# An antibody Fv against a Bacillaceae PTS sorbose transporter subunit

The surface this antibody covers is made of β-strands and adjoining loops, with a mixture of aromatic, aliphatic and charged side chains. It belongs to PTS sorbose transporter subunit IIC from Bacillaceae, and the sequence shown may be just one domain of that protein.

Target: MKVQVLKPVFAETASQLVNTASRFPETILLRKEHWVVDAKSLLGVLALSLQPGQTLEITVENGELEGIKEAFLSLDLFKKA

Starting Fv: VH: QVQLVQSGAEVKKPGSSVKVSCKASGGSFRNLSFSWVRQAPGQGLEWMGWIVVKYGVTNYAQKFQGRVIITADESSNTAYMELNSLKSEDTAVYYCAKERQNTIGGVLIYRFSALDIWGQGTMVTVSS VL: DIVLTQTPLSLPVSLGDQASISCRSSQSLVDGNFGNQLHWYLQKPGQSPKLLIYKASNRASGVPDRFSGSGSGTDFTLKISRVEAEDLGVYFCSQGSASKPRTFGAGTKLELK

This is the structural model for those sequences.
């Protein structure tokens, strides 16, 4: 799923993203071109330094994206791109 | 120290496929990322694609999209590059090269970096 | 795509000379906290490329201190303070920006006069 970032993802918003990803047993990846981060890794998410207007791809390695997609969109951090 | 050993030279006919292997030793294969780079005789270097072994994530140069498949097999510690629908212009030495690892706070960061270890190269000749 | 322009394409030298190779990028290579994503490789005759300098100015392991890299943003330089016979070959600059395909300069052949 490709999304556009709506708000800076740092500190508390980064924690909210990681907590949401951690609700699911699946491996969830945040991909910014040639940079791949595990959505459950707080240090990894912080390192991405996501800013409003940036495009991000959210993928699932071993499961269905649809339930995870709804959870991530409900954070009000992303919109479909 | 990581070492990369590639499969031997190949001679192919136009329209066929080649699959080059890149066996890694001296490290944790799962934590590696590789780029594949080719060099036509007397020419410069051309990036083909990249893989993050842990997640099986790949990205390909637009020129090779649809013709190249990059894979990794953790059971044999081997990365592979397959190039389909070969043309005479594909005659080149093909290299696998390891991405230099980065960490933040002890956590591995999987992204493009310098190519710090290269295989010895595999000559692929495409001729009729 | 990010274009890297190397100059000169051929650099004839005598042993002991200082050598200087330029790499100019069509876009800034500063990549956030990861710095300048400009790297230098040496390919000796009949060999695979070997990393010399990463992130513009950091020498790779085992690279002699006569090699130095400098520059930032779009303009980068590799210098060899005193050329030795083992330094002959083709030098490539390369960029590894996370947001663009990896590209290489055309190469600079360092050769004896």
């Amino acid at each position: 799923m490709k999304v556009q970032v709506l708000k800076p993802v740092f500190a508390e918003t980064a924690s909210q993203l990681v907590n949401t990803a951690s609700r699911f047993p699946e491996t969830i990846l945040l991909r910014k071109e040639h940079w791949v981060v595990d959505a459950k890794s707080l240090l990894g998410v912080l390192a991405l330094s996501l800013q409003p207007g940036q495009t991000l791809e959210i993928t699932v390695e071993n499961g269905e994206l649809e339930g995870i997609k709804e959870a991530f969109l409900s954070l009000d951090l992303f919109k479909k791109a | 120290q990581v070492q990369l050993v590639q499969s031997g030279a190949e001679v192919k006919k136009p329209g066929s496929s080649v699959k080059v292997s890149c066996k890694a030793s001296g490290g944790s294969f799962r934590n590696l990322s590789f780029s594949w780079v080719r060099q036509a005789p007397g020419q410069g270097l051309e990036w083909m694609g990249w893989i993050v072994v842990k997640y099986g994530v790949t990205n390909y140069a637009q020129k090779f999209q649809g013709r190249v498949i990059i894979t990794a097999d953790e059971s044999s510690n081997t990365a592979y590059m397959e190039l389909n629908s070969l043309k005479s212009e594909d005659t080149a030495v093909y290299y696998c090269a390891k991405e230099r690892q980065n960490t933040i706070g002890g956590v591995l960061i999987y992204r493009f970096s310098a190519l710090d270890i290269w295989g010895q190269g595999t000559m692929v000749t495409v001729s009729s | 795509d990010i274009v890297l322009t190397q100059t000169p394409l051929s650099l004839p030298v005598s042993l002991g000379d200082q050598a200087s190779i330029s790499c100019r990028s069509s876009q800034s290579l500063v990549d956030g906290n990861f710095g300048n994503q400009l790297h230098w490789y040496l390919q000796k005759p009949g060999q695979s490329p070997k990393l010399l300098i990463y992130k513009a100015s950091n020498r790779a392991s085992g690279v002699p201190d006569r090699f130095s890299g400098s520059g930032s943003g779009t303009d980068f330089t590799l210098k060899i303070s005193r050329v030795e016979a083992e330094d002959l070959g083709v030098y490539f600059c390369s960029q590894g920006s996370a947001s663009k395909p990896r590209t290489f300069g055309a190469g600079t052949k360092l050769e004896l006069k």

HC and LC mark the binder's heavy and light chains, and residues without either label are the target's. Numbering runs sequentially along each chain and follows no antibody scheme. Each variant is compared with the baseline, the best design up to that point. All structures and interface scores are predictions, and none has been tested by experiment.

## The heavy-chain loops along the target's strands

What happens when HC Arg111 to Leu is introduced in CDR-H3?

Result: The variant scores far below the baseline. Arginine rests against Trp35, whereas with leucine the complex cannot be placed reliably. A long, positively charged side chain can interact favorably with an indole ring, and a short hydrocarbon may be a poor replacement.

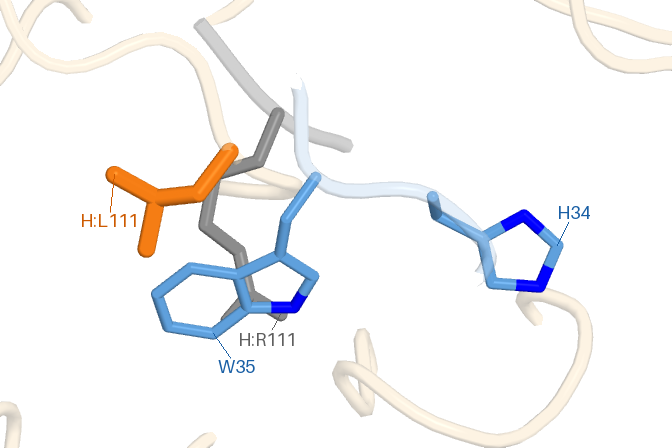
HC Arg111 to Leu beside His34 and Trp35, with the old side chain gray, the new one orange and target residues blue. The close-ups each come from a single predicted structure, whose polar contacts are dashed; only those that persist from model to model count as bonds in the text.

How does the neighboring substitution, HC Tyr110 to Trp, fare?

Result: By the score it is far inferior. Tyr110 of the HC forms a backbone-to-backbone hydrogen bond with Val36, and the variant has no dependable binding geometry. Tryptophan has the same backbone groups, so that contact does not explain the loss, though the larger ring might disturb the loop.

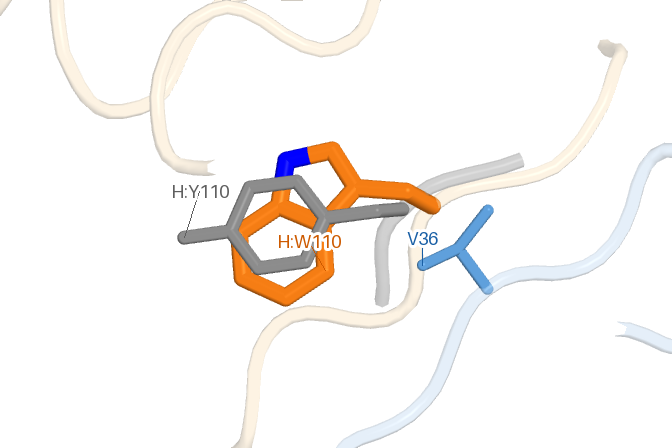
HC Tyr110 to Trp, shown with target Val36.

In CDR-H2, what is the effect of HC Tyr55 to His?

Result: The score falls far below the baseline. Tyrosine lies across Thr27, Leu29 and Val36, a largely nonpolar patch, while histidine leaves the model unsure where the antibody sits. Its smaller, more polar ring probably covers that patch less well.

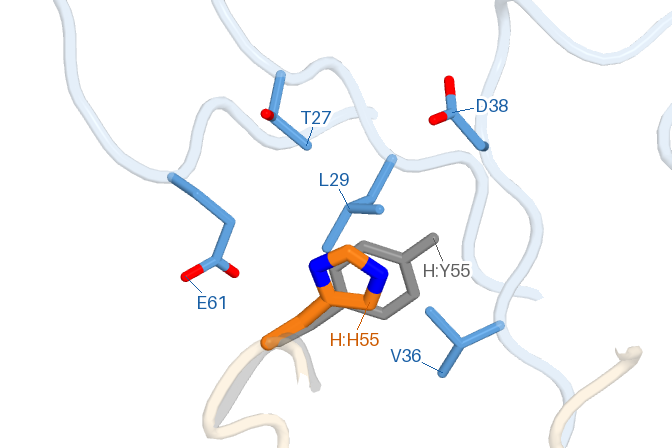
HC Tyr55 to His, overlaid on the earlier design's pose, with Thr27, Leu29, Val36, Asp38 and Glu61.

And HC Val52 to Met, in the same loop?

Result: This variant is far inferior by the score. The valine only grazes Val36, and methionine yields no trustworthy arrangement of the complex. So faint a contact explains little, but a compact, branched residue here may help shape CDR-H2.

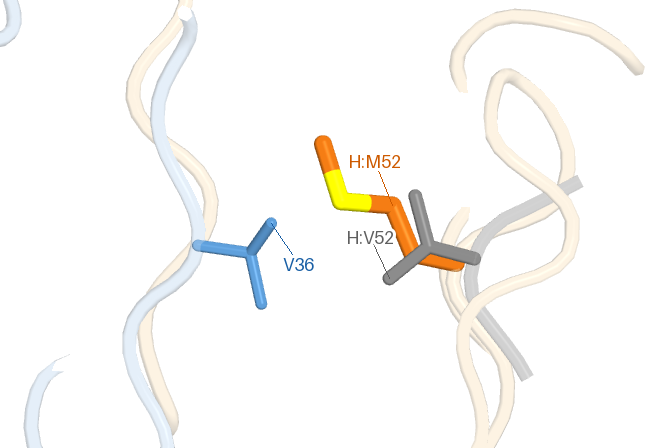
HC Val52 to Met next to target Val36.

## Around His34 and Trp35

What does LC Ala98 to Tyr do in CDR-L3?

Result: It scores above the baseline and is carried forward. Alanine touches Trp35, and its backbone hydrogen-bonds to both the backbone and the side chain of His34. Tyrosine keeps all of this while also packing against Lys32 and hydrogen-bonding to it. The gain plausibly comes from a ring that can lie along lysine's hydrocarbon stem and carries a hydroxyl for polar contact.

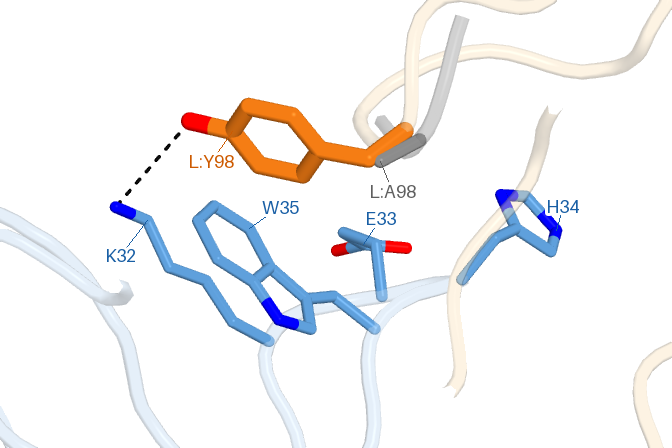
LC Ala98 to Tyr with Lys32, Glu33, His34 and Trp35.

How does LC Tyr98 to Ser compare?

Result: Serine is inferior by the score, so tyrosine stays. The backbone bonds to His34 survive, but the contacts with Lys32 and Trp35 disappear, as does one between HC Trp47 and His34. A hydroxyl alone seems insufficient without the ring's reach and surface.

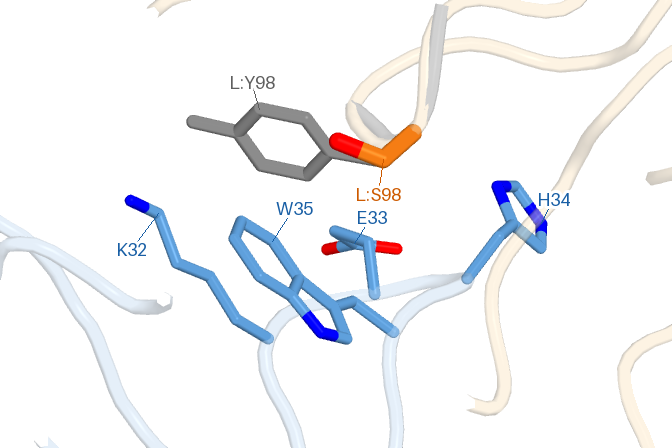
LC Tyr98 to Ser with Lys32, Glu33, His34 and Trp35.

What follows from HC Phe112 to Asp in CDR-H3?

Result: The variant lands far below the baseline. Phenylalanine packs against His34, and the two backbones share a hydrogen bond. With aspartate, no reliable complex emerges. The substitution removes an aromatic partner for the histidine and may bury a charge that prefers water.

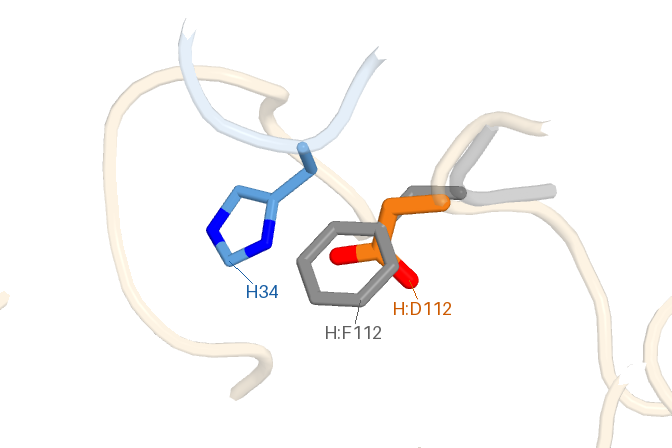
HC Phe112 to Asp beside target His34.

How does LC Lys100 to Pro, in CDR-L3, affect the design?

Result: It scores far below the baseline. The lysine's backbone hydrogen-bonds to His34, and with proline the antibody's placement becomes uncertain. Proline has no backbone NH to donate and restricts the shape of a loop, and either property could be responsible.

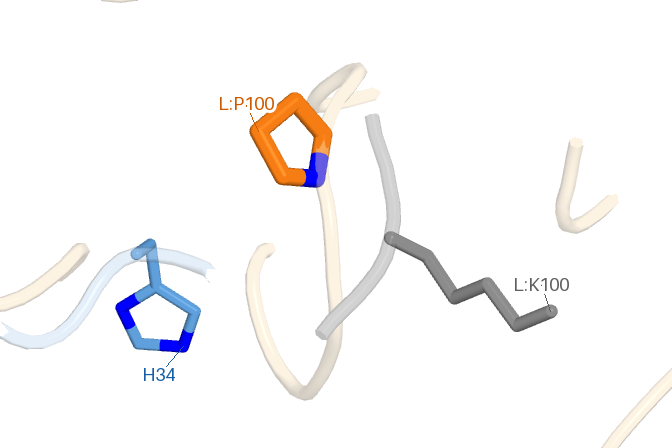
LC Lys100 to Pro beside target His34.

## CDR-H2 and CDR-L3 at the strands and their turn

What is the outcome of HC Tyr55 to Trp?

Result: Tryptophan is superior by the score and joins LC Tyr98 in the baseline. It retains Leu29 and Val36 and exchanges Thr27 for Asp38. Elsewhere, HC Val107 comes into contact with Leu43 on a target helix. The broader ring probably covers the strand surface better, although the new helix contact may also contribute.

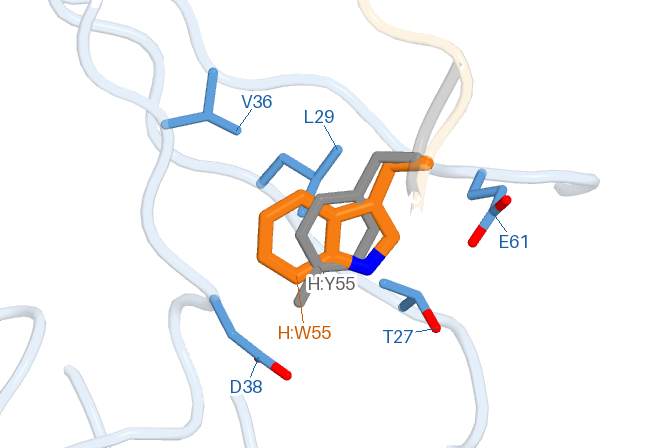
HC Tyr55 to Trp with Thr27, Leu29, Val36, Asp38 and Glu61.

Further along CDR-H2, how does HC Asn59 to Ser perform?

Result: This variant scores above the baseline and replaces it. Asparagine hydrogen-bonds to His34 in the starting design, but in the baseline it merely rests against that residue. Serine restores a hydrogen bond, perhaps because its short side chain suits the available distance to the imidazole.

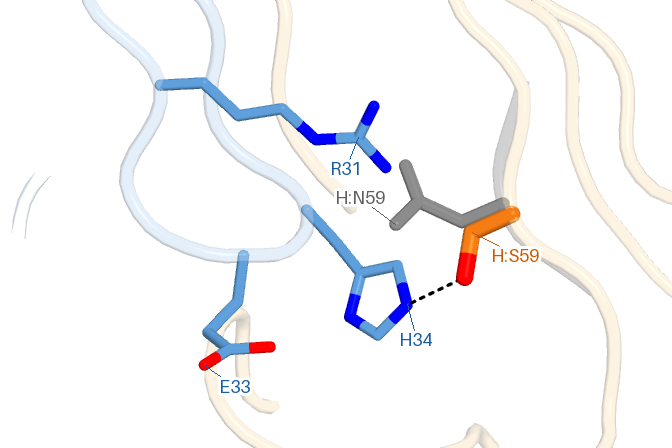
HC Asn59 to Ser with Arg31, Glu33 and His34.

What does LC Lys100 to Pro do now that HC Trp55 and HC Ser59 are present?

Result: Again the score is far below the baseline, though this time there is a modelled complex to inspect. Proline touches Glu33 in place of the backbone bond to His34. HC Ser59 loses its hydrogen bond to His34, and LC Tyr98 loses both its packing on Lys32 and its bond to the His34 backbone.

New contacts form between HC Trp50 and Trp35, HC Arg111 and His34, and LC Ser99 and Glu33. These apparently cannot make up for the disrupted hydrogen bonds around the histidine.

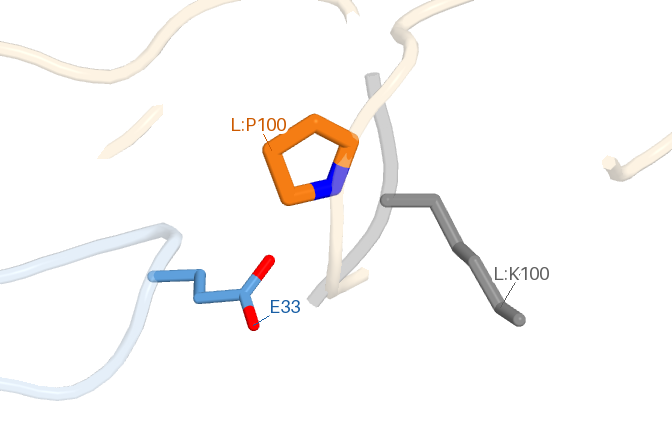
LC Lys100 to Pro beside target Glu33.

How does the design respond to HC Trp55 to Leu?

Result: Leucine is far inferior by the score. Tryptophan spans Leu29, Val36 and Asp38, whereas the leucine variant cannot be positioned with confidence. Taken with the histidine variant, this suggests that neither nonpolar character nor a small ring is enough, and that the site needs a broad, flat side chain.

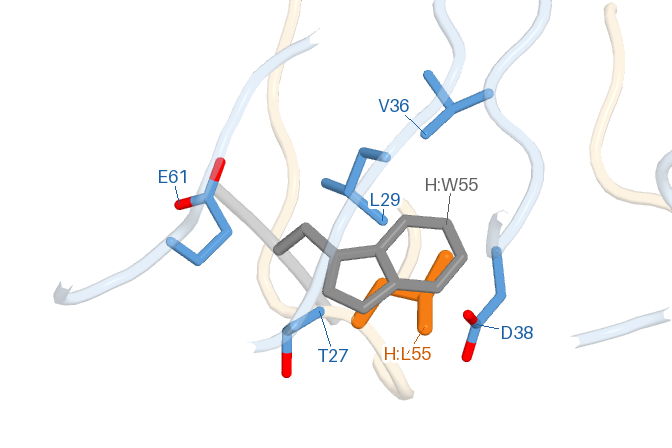
HC Trp55 to Leu with Thr27, Leu29, Val36, Asp38 and Glu61.

## The heavy chain across helix and strands

What comes of HC Val107 to Ile in CDR-H3?

Result: The variant scores about level with the baseline, which keeps valine. Both branched, nonpolar side chains lie against Leu43. Isoleucine's extra carbon finds no new partner, which may be why it makes so little difference.

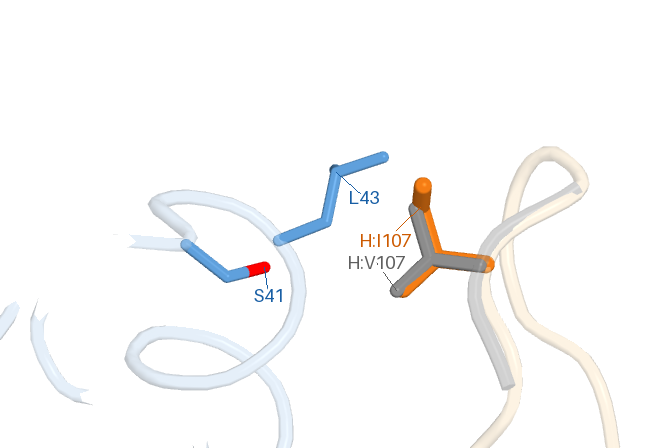
HC Val107 to Ile with Ser41 and Leu43.

With HC Ser59 in place, how does HC Trp55 to Tyr compare?

Result: Tyrosine scores below the baseline. It returns to Thr27, Leu29 and Val36 and gives up Asp38. The preference for tryptophan therefore holds with either asparagine or serine at HC position 59, consistent with a benefit from the larger aromatic surface.

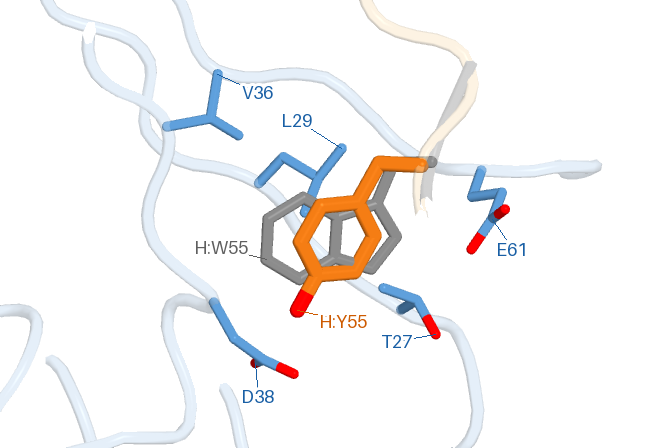
HC Trp55 to Tyr with Thr27, Leu29, Val36, Asp38 and Glu61.

What is the effect of HC Arg111 to Thr?

Result: By the score, the variant is far inferior. Threonine still touches Trp35 and adds a hydrogen bond to the His34 backbone. LC Asn33 also gains contact with Trp35 and a hydrogen bond to the backbone of Ala47. However, HC Phe112 loses its backbone bond with His34.

Added contacts evidently do not guarantee a higher score. Since both leucine and threonine fare poorly, arginine's length or charge probably matters, either against Trp35 or in holding CDR-H3 in shape.

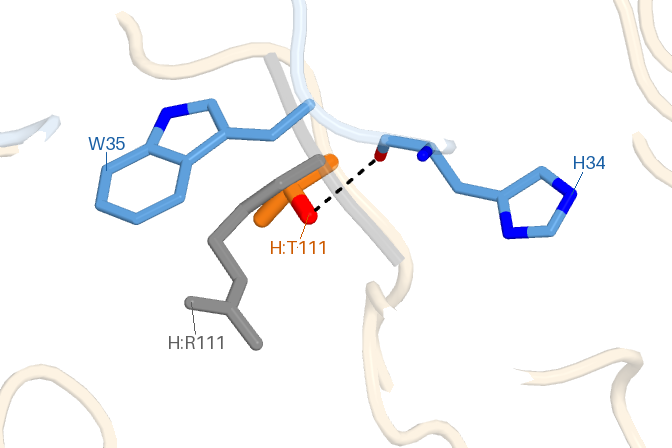
HC Arg111 to Thr with His34 and Trp35.

## What the target asks of a binder

The best design combines LC Ala98 to Tyr, HC Tyr55 to Trp and HC Asn59 to Ser. It scores far above the starting Fv, and its interface is predicted with confidence.

Best design: VH: QVQLVQSGAEVKKPGSSVKVSCKASGGSFRNLSFSWVRQAPGQGLEWMGWIVVKWGVTSYAQKFQGRVIITADESSNTAYMELNSLKSEDTAVYYCAKERQNTIGGVLIYRFSALDIWGQGTMVTVSS VL: DIVLTQTPLSLPVSLGDQASISCRSSQSLVDGNFGNQLHWYLQKPGQSPKLLIYKASNRASGVPDRFSGSGSGTDFTLKISRVEAEDLGVYFCSQGSYSKPRTFGAGTKLELK

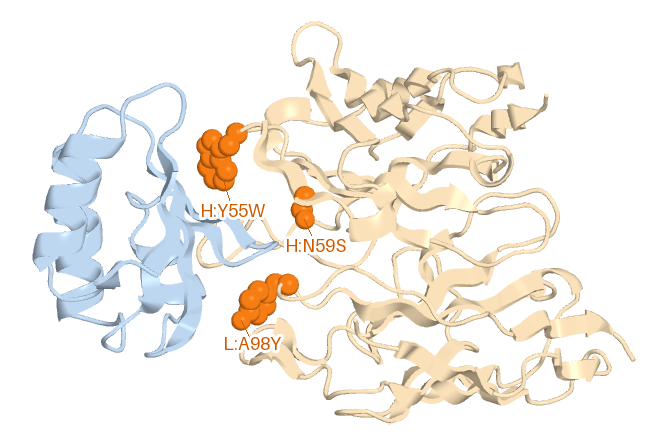
The whole final complex, with the target pale blue, the binder pale orange and side chains that differ from the start as orange spheres.

The predictions favor a binder that surrounds His34, Trp35 and Val36. His34 is flanked by the rings of HC Trp50 and HC Phe112, and it hydrogen-bonds with HC Ser59 and the backbones of HC Phe112, LC Tyr98 and LC Lys100. Trp35 is covered by HC Ile109, HC Arg111, LC Phe34 and LC Tyr98, while Val36 pairs with the HC Tyr110 backbone. At Arg31, HC Val57 supplies packing and the HC Thr58 backbone a hydrogen bond.

Among the side chains tried, the model prefers a large aromatic at HC position 55, with tryptophan ahead of tyrosine, a small hydroxyl at HC position 59, and tyrosine at LC position 98 to reach Lys32. It also favors keeping HC Val52, HC Tyr110, HC Arg111 and HC Phe112, while valine and isoleucine serve about equally at HC position 107.

The predictions argue against smaller side chains at HC position 55 or LC position 98, the bulkier replacements tried at HC positions 52 and 110, and leucine or threonine at HC position 111. They also disfavor aspartate at HC position 112 and proline at LC position 100, both within the hydrogen-bond network around His34.